Interviewer: The target is a helix-hairpin-helix domain-containing protein from Alphaproteobacteria, possibly just one domain of it: MRKLVLAAALSGTMLTLSACSGGTEDATETSEAAVPADTGSADAAATDGAVLDASTATVEELAAVEGVSEELAAAIVAGQPYASVTDLNAKLLETLDAEQAAAVLEGVFVPVNLNTASKDELRLIPGMTEKMEHEFEEYRPYADMGDFDREIGKYVDEAEVARFKNYVTL

The starting antibody Fv, numbered sequentially along each chain, is: VH: QVQLQQSGSEMARPGASVKLPCKASGDDFLLNFFHWVKQRHGHGPEWIGNITVGGTSKNYAEKFKNKVTLTVDRSSRTVYMHLSRLTSEDSAVYYCTRDGARVTMAYWGQGTSLTVSS VL: DILMTQTPLSLPVSLGDQASISCRSSQNLVDYKGKIFLEWYLQRPGQSPKLLIYKASNRASGVPDRFSGSGSGTDFTLKISRVEAEDLGIYYCFQDFQFPFTFGGGTKLEIK

Co-folded model of the target and the binder:
Amino acid sequence: MRKLVLAAALSGTMLTLSACSGGTEDATETSEAAVPADTGSADAAATDGAVLDASTATVEELAAVEGVSEELAAAIVAGQPYASVTDLNAKLLETLDAEQAAAVLEGVFVPVNLNTASKDELRLIPGMTEKMEHEFEEYRPYADMGDFDREIGKYVDEAEVARFKNYVTL
Amino acid sequence: QVQLQQSGSEMARPGASVKLPCKASGDDFLLNFFHWVKQRHGHGPEWIGNITVGGTSKNYAEKFKNKVTLTVDRSSRTVYMHLSRLTSEDSAVYYCTRDGARVTMAYWGQGTSLTVSS
Amino acid sequence: DILMTQTPLSLPVSLGDQASISCRSSQNLVDYKGKIFLEWYLQRPGQSPKLLIYKASNRASGVPDRFSGSGSGTDFTLKISRVEAEDLGIYYCFQDFQFPFTFGGGTKLEIK
Repeated sequence: MRKLVLAAALSGTMLTLSACSGGTEDATETSEAAVPADTGSADAAATDGAVLDASTATVEELAAVEGVSEELAAAIVAGQPYASVTDLNAKLLETLDAEQAAAVLEGVFVPVNLNTASKDELRLIPGMTEKMEHEFEEYRPYADMGDFDREIGKYVDEAEVARFKNYVTL
Repeated sequence: QVQLQQSGSEMARPGASVKLPCKASGDDFLLNFFHWVKQRHGHGPEWIGNITVGGTSKNYAEKFKNKVTLTVDRSSRTVYMHLSRLTSEDSAVYYCTRDGARVTMAYWGQGTSLTVSS
Repeated sequence: DILMTQTPLSLPVSLGDQASISCRSSQNLVDYKGKIFLEWYLQRPGQSPKLLIYKASNRASGVPDRFSGSGSGTDFTLKISRVEAEDLGIYYCFQDFQFPFTFGGGTKLEIK
């Protein structure tokens, strides 16, 4: 369930959230029991609609990712934890071809450190270009994400900067 | 060796749309930025915008934002520039370009000459 | 948008002369790491532009060493130590510091 974050920028103009039909369909039901049970699995819930951390995700969470079968989800969990995204990628390539593995990495990843990641790790970030891999390294060290926003935003649009942030850490 | 293949000439009528191809040969299609540049006869070049093939980034100069759409077809290794609502001011040579590893617009196609006439 | 202003607009020369072309940007093109976001292109008649210089002073592959670039901040210069016939055409400076990327108006290098 790869969810786009709903940016309800309409402060107060609730078109009604009710305009809603279909959005996060469970969001409206306030059935106390039907509240998604995501409160108990903090790490997995924190990645709702976001990129799952391959080292901590459950079979259930992984199987919900497009392109991940129950069998693959079990295989991923069996290999946890992953020291690096290159280890995860090697695991995926045991059963998937390169294109399929790259698609899975969009939703399941091992965050790479902006200041210390190897070239091989950076190159596994979904949508990474050769130029951007070089520029990620060129602007090291990053003191905070403001440095990342400013310097990487010279090359790519704001949405792409935000997308990259799903795959990196400091 | 990188080569960017563009059509030589295109003709269109005012009000129509056209889709200009740029087919990349050589390595690294998915790992690159592609740009489009407009040059009217007797004028300097103007940067239109760029697109990443592997990512989602698209940037357009403001004057082209409602005229141009850039797309990619990965299976044919082709970047397309879509021009809409053509007028005679759209008559120009359109260059496709690709970045090098550390350099913006290191490689240039031969250009497509677009003529918009009634 | 960053405005790129080239001078002169036309530069008549004799073969063998030294030529100097200036480019000024409306904003600083140098980032905090000292990288300079300025390129020079040559467009010969009937051809697409070709990259000559990147990051203000680095010659692109295959560019003769009679071409040199210099400058920082907002003022940049391209020099040709001895002009040859193949150097005739229009020179453009270009910034890739911020979107939208922009070209200078061009300097035509031509025979007196």

Designer: All the structures and binding effects we discuss are computed predictions, not measurements.

Interviewer: Does light Tyr32→Trp compromise predicted binding relative to the starting design?

Designer: No, it roughly matches it. Tyr32, in light CDR1, rests against target Glu151. Tryptophan keeps that contact and adds a hydrogen bond to the same residue, but with no clear benefit, so tyrosine stays.

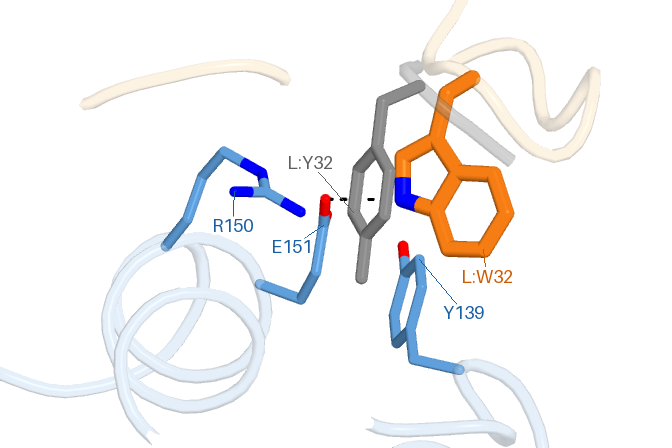
Light Tyr32→Trp near target Tyr139, Arg150 and Glu151, with the old side chain gray, the new one orange and target residues blue. The close-ups each come from a single predicted structure, whose polar contacts are dashed; the description keeps to bonds found in a majority of the models.

Interviewer: How does the heavy Phe33→Trp mutant fare in the predictions?

Designer: Far worse than the starting design. Phe33, in heavy CDR1, nestles among target Thr129, Lys131, Met132 and Val156. With tryptophan, no reliable binding arrangement emerges, so I can't describe new contacts. The larger ring may simply not fit.

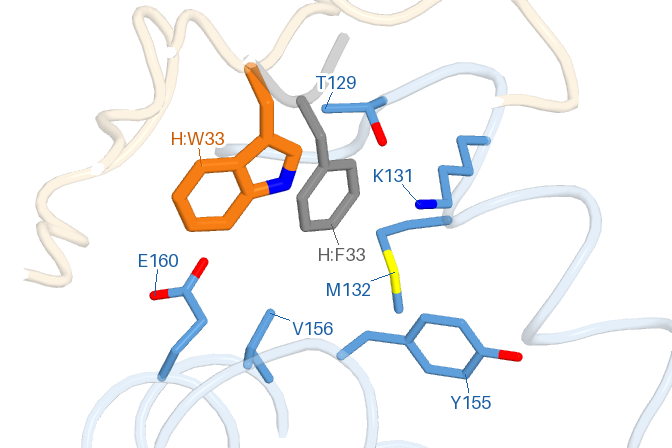
Heavy Phe33→Trp with target Thr129, Lys131, Met132, Tyr155, Val156 and Glu160.

Interviewer: Is light Phe37→His expected to give a poorer binder than the starting design?

Designer: No, a better one, and it becomes the running best. Phe37, in light CDR1, lies against target Tyr155, whereas histidine only grazes Tyr139, Lys154 and Tyr155. Heavy Leu31 gains contact with target Thr129 but loses its backbone hydrogen bond to Glu130. Light Asp31 settles against target Tyr139 but loses its salt bridge to Lys154. A smaller, more polar ring may suit these surroundings, though the contacts don't clearly explain the gain.

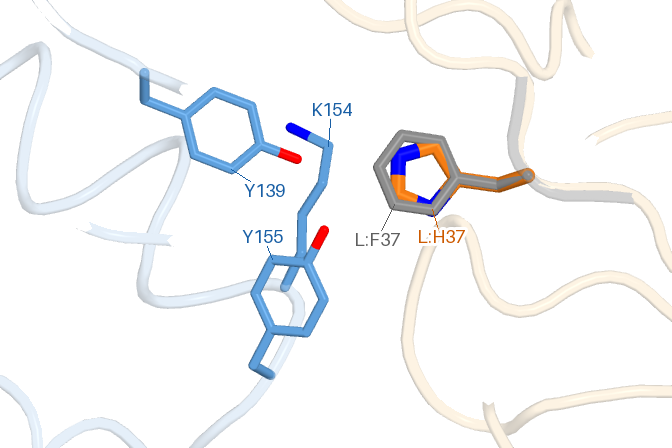
Light Phe37→His with target Tyr139, Lys154 and Tyr155, the old binder overlaid on the new pose.

Interviewer: Does heavy Leu31→Arg make this a better binder in the model?

Designer: Yes, it does. Leucine at this heavy CDR1 position touches target Gly127 and Thr129. Arginine contacts Thr129 and Glu130, restores the backbone hydrogen bond to Glu130 and forms a salt bridge with Glu133. Heavy Phe33 also picks up target Tyr155. A long, positive side chain plausibly suits this acidic patch, despite the like charge of target Arg123 nearby. The edit joins light His37 in the running best.

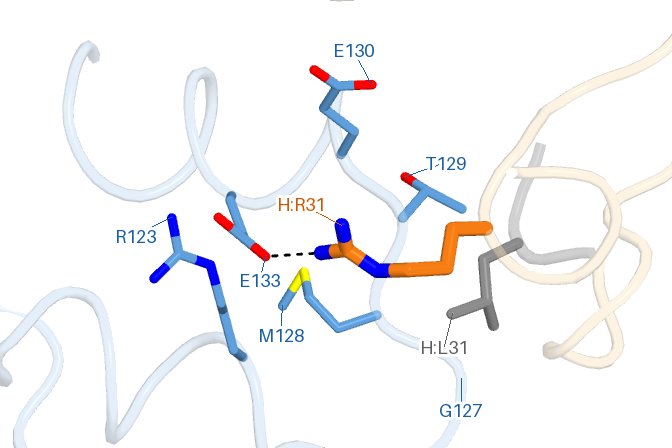
Heavy Leu31→Arg with target Arg123, Gly127, Met128, Thr129, Glu130 and Glu133.

Interviewer: I'm curious whether heavy Phe33→Met is predicted to hold the target more firmly than the running best does.

Designer: Yes, more firmly, so it is carried forward too. Phenylalanine here touches target Thr129, Met132, Tyr155 and Val156, while methionine keeps only Met132. The amount of contact therefore can't explain the gain. Taken with the tryptophan result, it suggests a tight site where a slim, flexible hydrophobic side chain fits more comfortably than a ring.

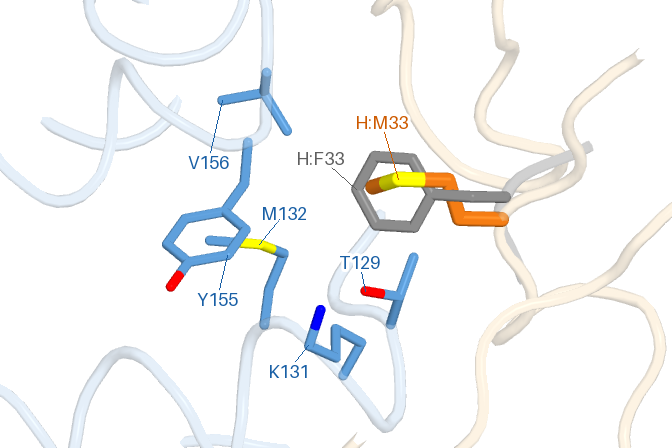
Heavy Phe33→Met with target Thr129, Lys131, Met132, Tyr155 and Val156.

Interviewer: Is the light Tyr32→Ser mutant computed to bind worse than the running best?

Designer: No, they're comparable, and tyrosine stays. Serine trades the ring's packing against target Arg150 and Glu151 for a hydrogen bond to Glu151. Heavy Arg31 and light Lys33 also gain hydrogen bonds to the target backbone, at Met128 and Pro141 respectively. Since neither tryptophan nor serine matters much, this position seems tolerant of size.

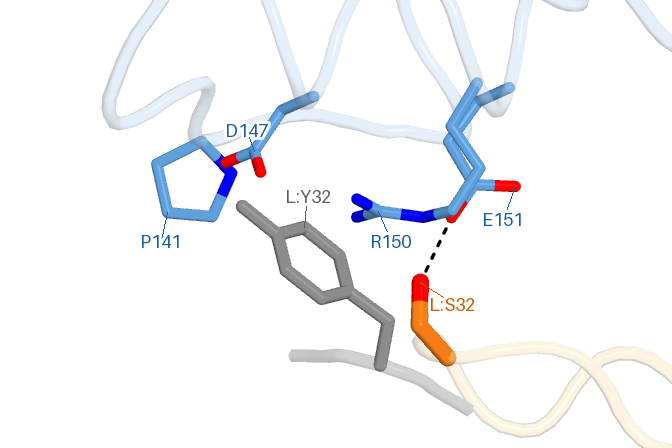
Light Tyr32→Ser with target Pro141, Asp147, Arg150 and Glu151.

Interviewer: Does heavy Asn59→Arg compromise predicted binding?

Designer: No, it about matches the running best and isn't adopted. Asn59, in heavy CDR2, only skims the target. Arginine hydrogen-bonds to the backbone of target Gly153 and Lys154 and lies against Val156 and Asp157, while light Asp31 regains its salt bridge to Lys154. However, light Phe99 loses its packing with target Lys154 and Val156, and light Tyr32 with Arg150. The gains and losses may cancel.

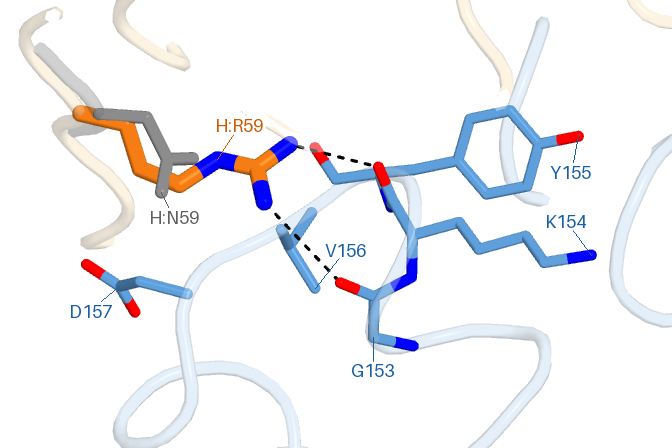
Heavy Asn59→Arg with target Gly153, Lys154, Tyr155, Val156 and Asp157.

Interviewer: How is light Asp96→Trp expected to fare against the running best?

Designer: It fares worse and is set aside. Asp96, in light CDR3, makes only a glancing contact with target Lys154. Tryptophan presses against target Lys131 and Tyr155, and the binding pose shifts. The bulky ring may make room for itself at the expense of the overall fit, and losing a negative charge near lysines might also hurt.

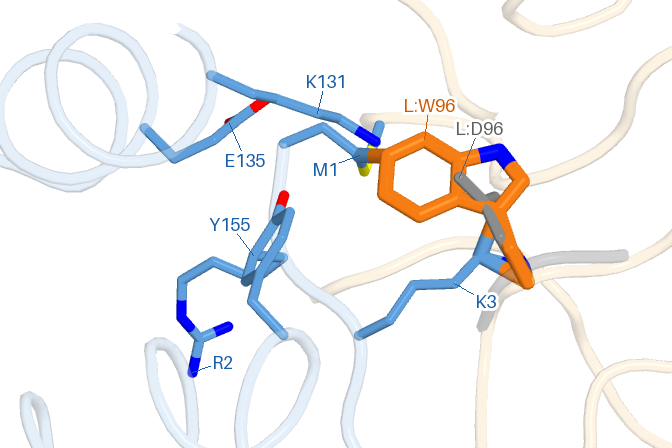
Light Asp96→Trp with target residues including Lys131, Glu135 and Tyr155, the old binder overlaid on the new pose.

Interviewer: Is the light Asp31→Ser mutant a poorer binder in the model?

Designer: No, an equivalent one, so aspartate remains. Asp31, in light CDR1, touches and hydrogen-bonds to target Tyr139, but sits near the like charge of Glu151. Serine hardly reaches either, while light Lys33 gains a hydrogen bond to the backbone of target Pro141. Relief from repulsion may offset the lost contact.

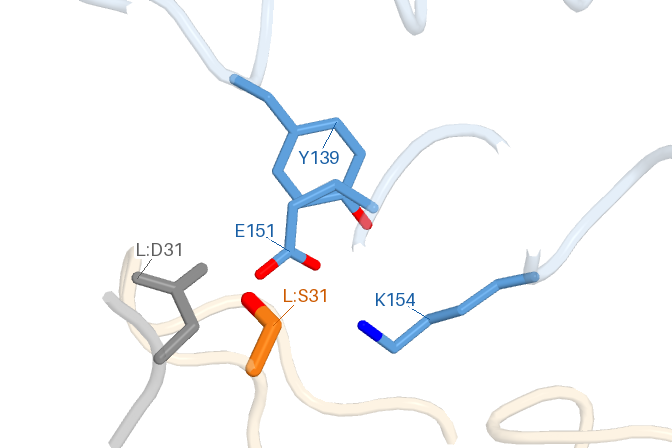
Light Asp31→Ser with target Tyr139, Glu151 and Lys154.

Interviewer: Does heavy Val103→Ile improve predicted binding?

Designer: No, it's much the same, and valine stays. Both side chains at this heavy CDR3 position merely brush target Lys131, so the extra carbon seems to find nothing to engage.

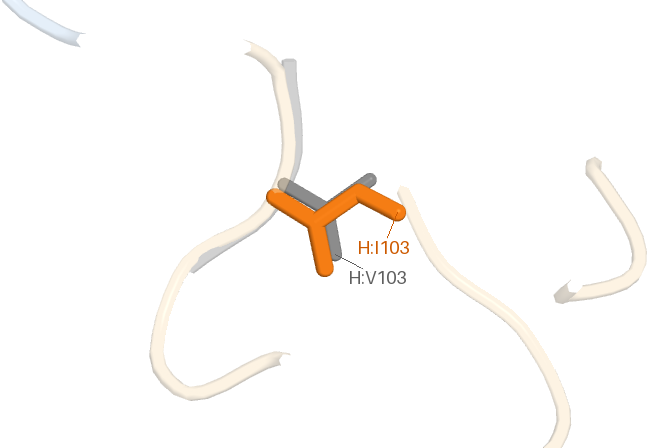
Heavy Val103→Ile, with no target residue close enough to be drawn.

Interviewer: Would light Phe99→Leu be expected to hold the target more firmly than the running best?

Designer: No, less firmly, so it is dropped. Phe99, in light CDR3, lies across target Lys154, Tyr155 and Val156. Leucine is also hydrophobic but only grazes Gly153 and Lys154. Light Asp31 recovers its salt bridge to target Lys154, apparently without making up the loss. This patch seems to need the ring's breadth and reach.

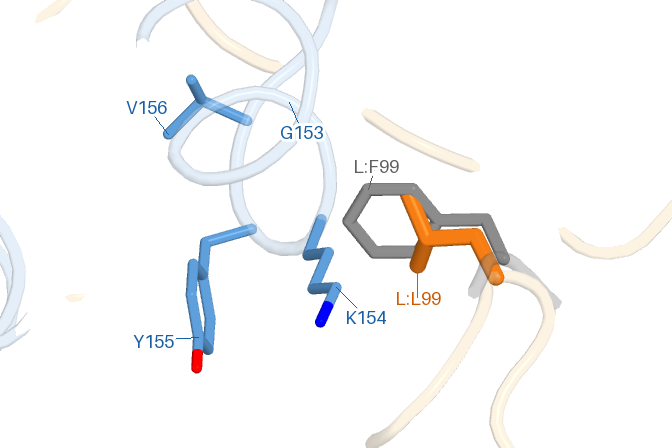
Light Phe99→Leu with target Gly153, Lys154, Tyr155 and Val156.

Interviewer: Is the light Lys35→Tyr mutant predicted to bind worse than the running best?

Designer: Yes, worse, and lysine is retained. Lys35, in light CDR1, forms salt bridges with Glu135 and Glu138, which lie on the same face of a target helix. Tyrosine rests against Glu138 and Tyr139 but has no charge to pair with the glutamates, which is the likely cost.

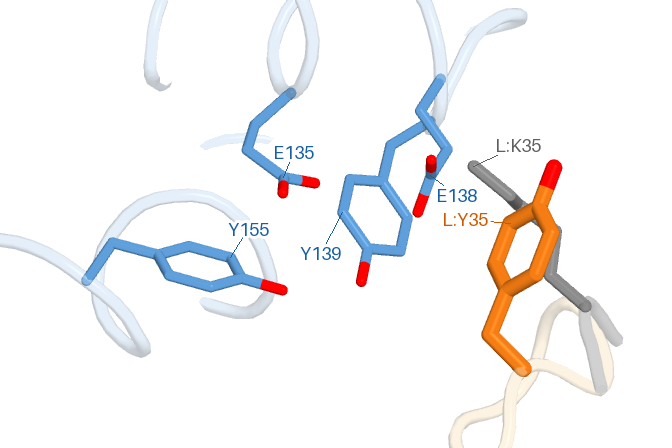
Light Lys35→Tyr with target Glu135, Glu138, Tyr139 and Tyr155.

Interviewer: Does heavy Lys58→Tyr compromise binding in the model?

Designer: Yes, it does, so it isn't kept. Either residue at this heavy CDR2 position hydrogen-bonds through its backbone to target Asp157, so the contacts don't explain the drop. Lysine may offer a longer-range attraction to that acidic region.

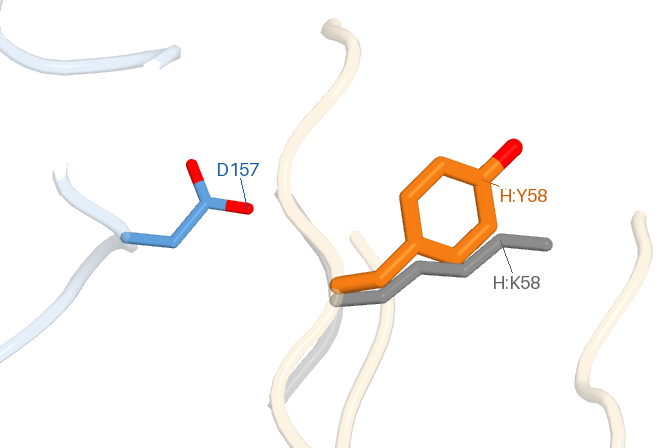
Heavy Lys58→Tyr with target Asp157.

Interviewer: And how does heavy Ser57→Gly fare in the predictions?

Designer: Far worse, and serine stays. Ser57, in heavy CDR2, fits against target Val156 and Glu160 and hydrogen-bonds to the backbone of Asp157. Glycine offers only a backbone hydrogen bond to Glu160. Heavy Lys58 also loses its bond to target Asp157, and heavy Arg31 its contact with Thr129. Serine probably anchors this loop, and glycine may both remove the anchor and make the backbone more flexible.

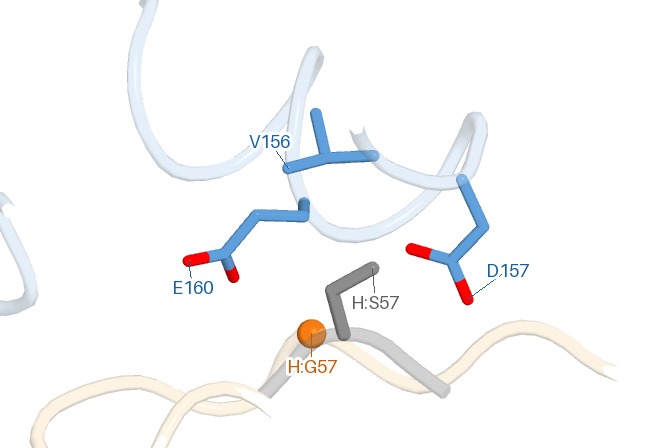
Heavy Ser57→Gly with target Val156, Asp157 and Glu160.

Interviewer: Is heavy Gly54→Ser expected to give a poorer binder than the running best?

Designer: No, an equivalent one, and glycine remains. Both residues, in heavy CDR2, only skim target Gly127. Heavy Thr56 loses its backbone hydrogen bond to target Glu160, and heavy Ser57 and Lys58 lose their bonds to Asp157. In exchange, heavy Thr56 meets target Arg163 and light Lys33 bonds to the Pro141 backbone. So the Asp157 bonds alone may not explain why Ser57 matters so much.

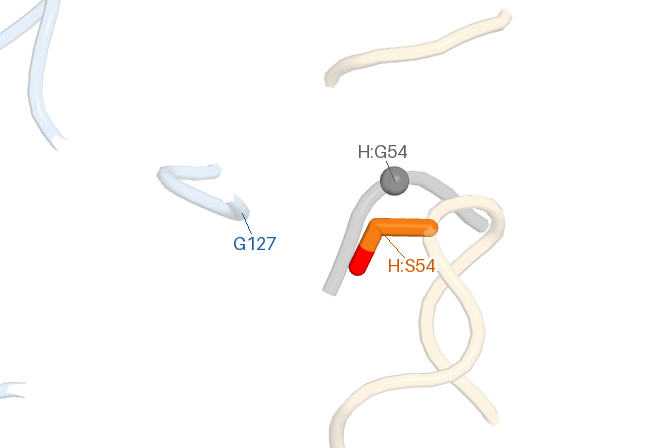
Heavy Gly54→Ser with target Gly127, the old binder overlaid on the new pose.

Interviewer: Does heavy Arg102→Tyr make this a better binder in the model?

Designer: No, it's about the same, so arginine stays. Either residue at this heavy CDR3 position leans on target His134, suggesting that the contact needs surface more than charge. Light Lys33 again bonds to the backbone of target Pro141, with no evident benefit.

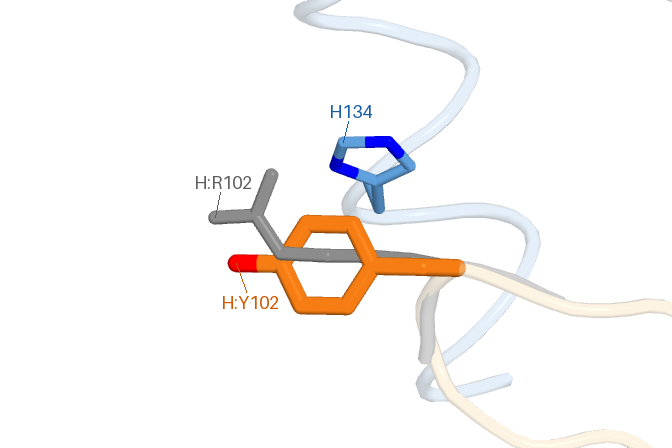
Heavy Arg102→Tyr with target His134.

Interviewer: I'd like to know whether light Phe97→Met is predicted to hold the target more firmly.

Designer: No, about as firmly, and phenylalanine is retained. Both side chains at this light CDR3 position lie against target Lys154, and the bond from light Lys33 to target Pro141 appears here too. A ring seems optional for covering the lysine's hydrocarbon stem.

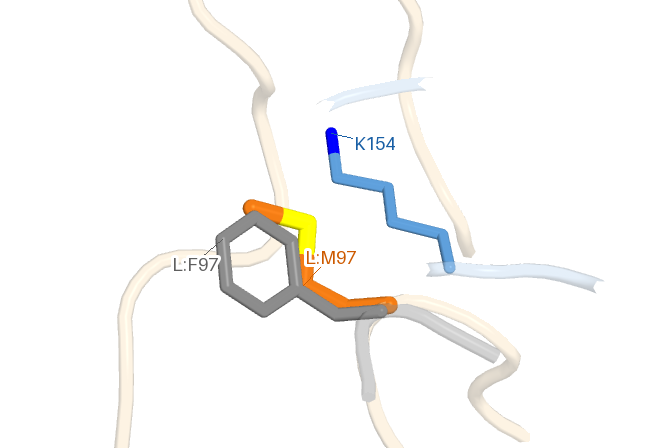
Light Phe97→Met with target Lys154.

Interviewer: Which design comes out best overall?

Designer: The one carrying light Phe37→His + heavy Leu31→Arg + heavy Phe33→Met. It is predicted to bind far better than the start, with a confidently modelled interface. Its sequence is: VH: QVQLQQSGSEMARPGASVKLPCKASGDDFLRNMFHWVKQRHGHGPEWIGNITVGGTSKNYAEKFKNKVTLTVDRSSRTVYMHLSRLTSEDSAVYYCTRDGARVTMAYWGQGTSLTVSS VL: DILMTQTPLSLPVSLGDQASISCRSSQNLVDYKGKIHLEWYLQRPGQSPKLLIYKASNRASGVPDRFSGSGSGTDFTLKISRVEAEDLGIYYCFQDFQFPFTFGGGTKLEIK

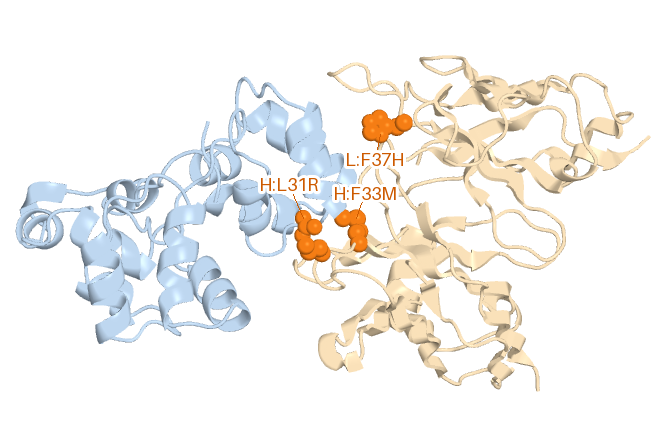
The whole final complex, with the target pale blue, the binder pale orange and the side chains that differ from the start as orange spheres.

Interviewer: What does this target want from a binder?

Designer: The predictions favor positive side chains facing its glutamates: heavy Arg31 at target Glu133, and light Lys35 at Glu135 and Glu138, the latter also paired with light Lys55. They favor keeping lysine at heavy 58, near target Asp157, and a small, polar serine at heavy 57, against Val156 and Glu160.

Hydrophobic contacts need the appropriate shape: a flexible methionine at heavy 33 against target Met132, but a broad ring at light 99 across Lys154, Tyr155 and Val156. At light 37 they favor histidine, which hydrogen-bonds to target Tyr139 in the final model. Light 31, 32 and 97 and heavy 54, 59, 102 and 103 tolerate the substitutions tried.

The predictions argue against tryptophan at heavy 33 or light 96, glycine at heavy 57, leucine at light 99, and tyrosine in place of light Lys35 or heavy Lys58. Throughout, they appear to favor matched charge and comfortable fit over simply adding contacts.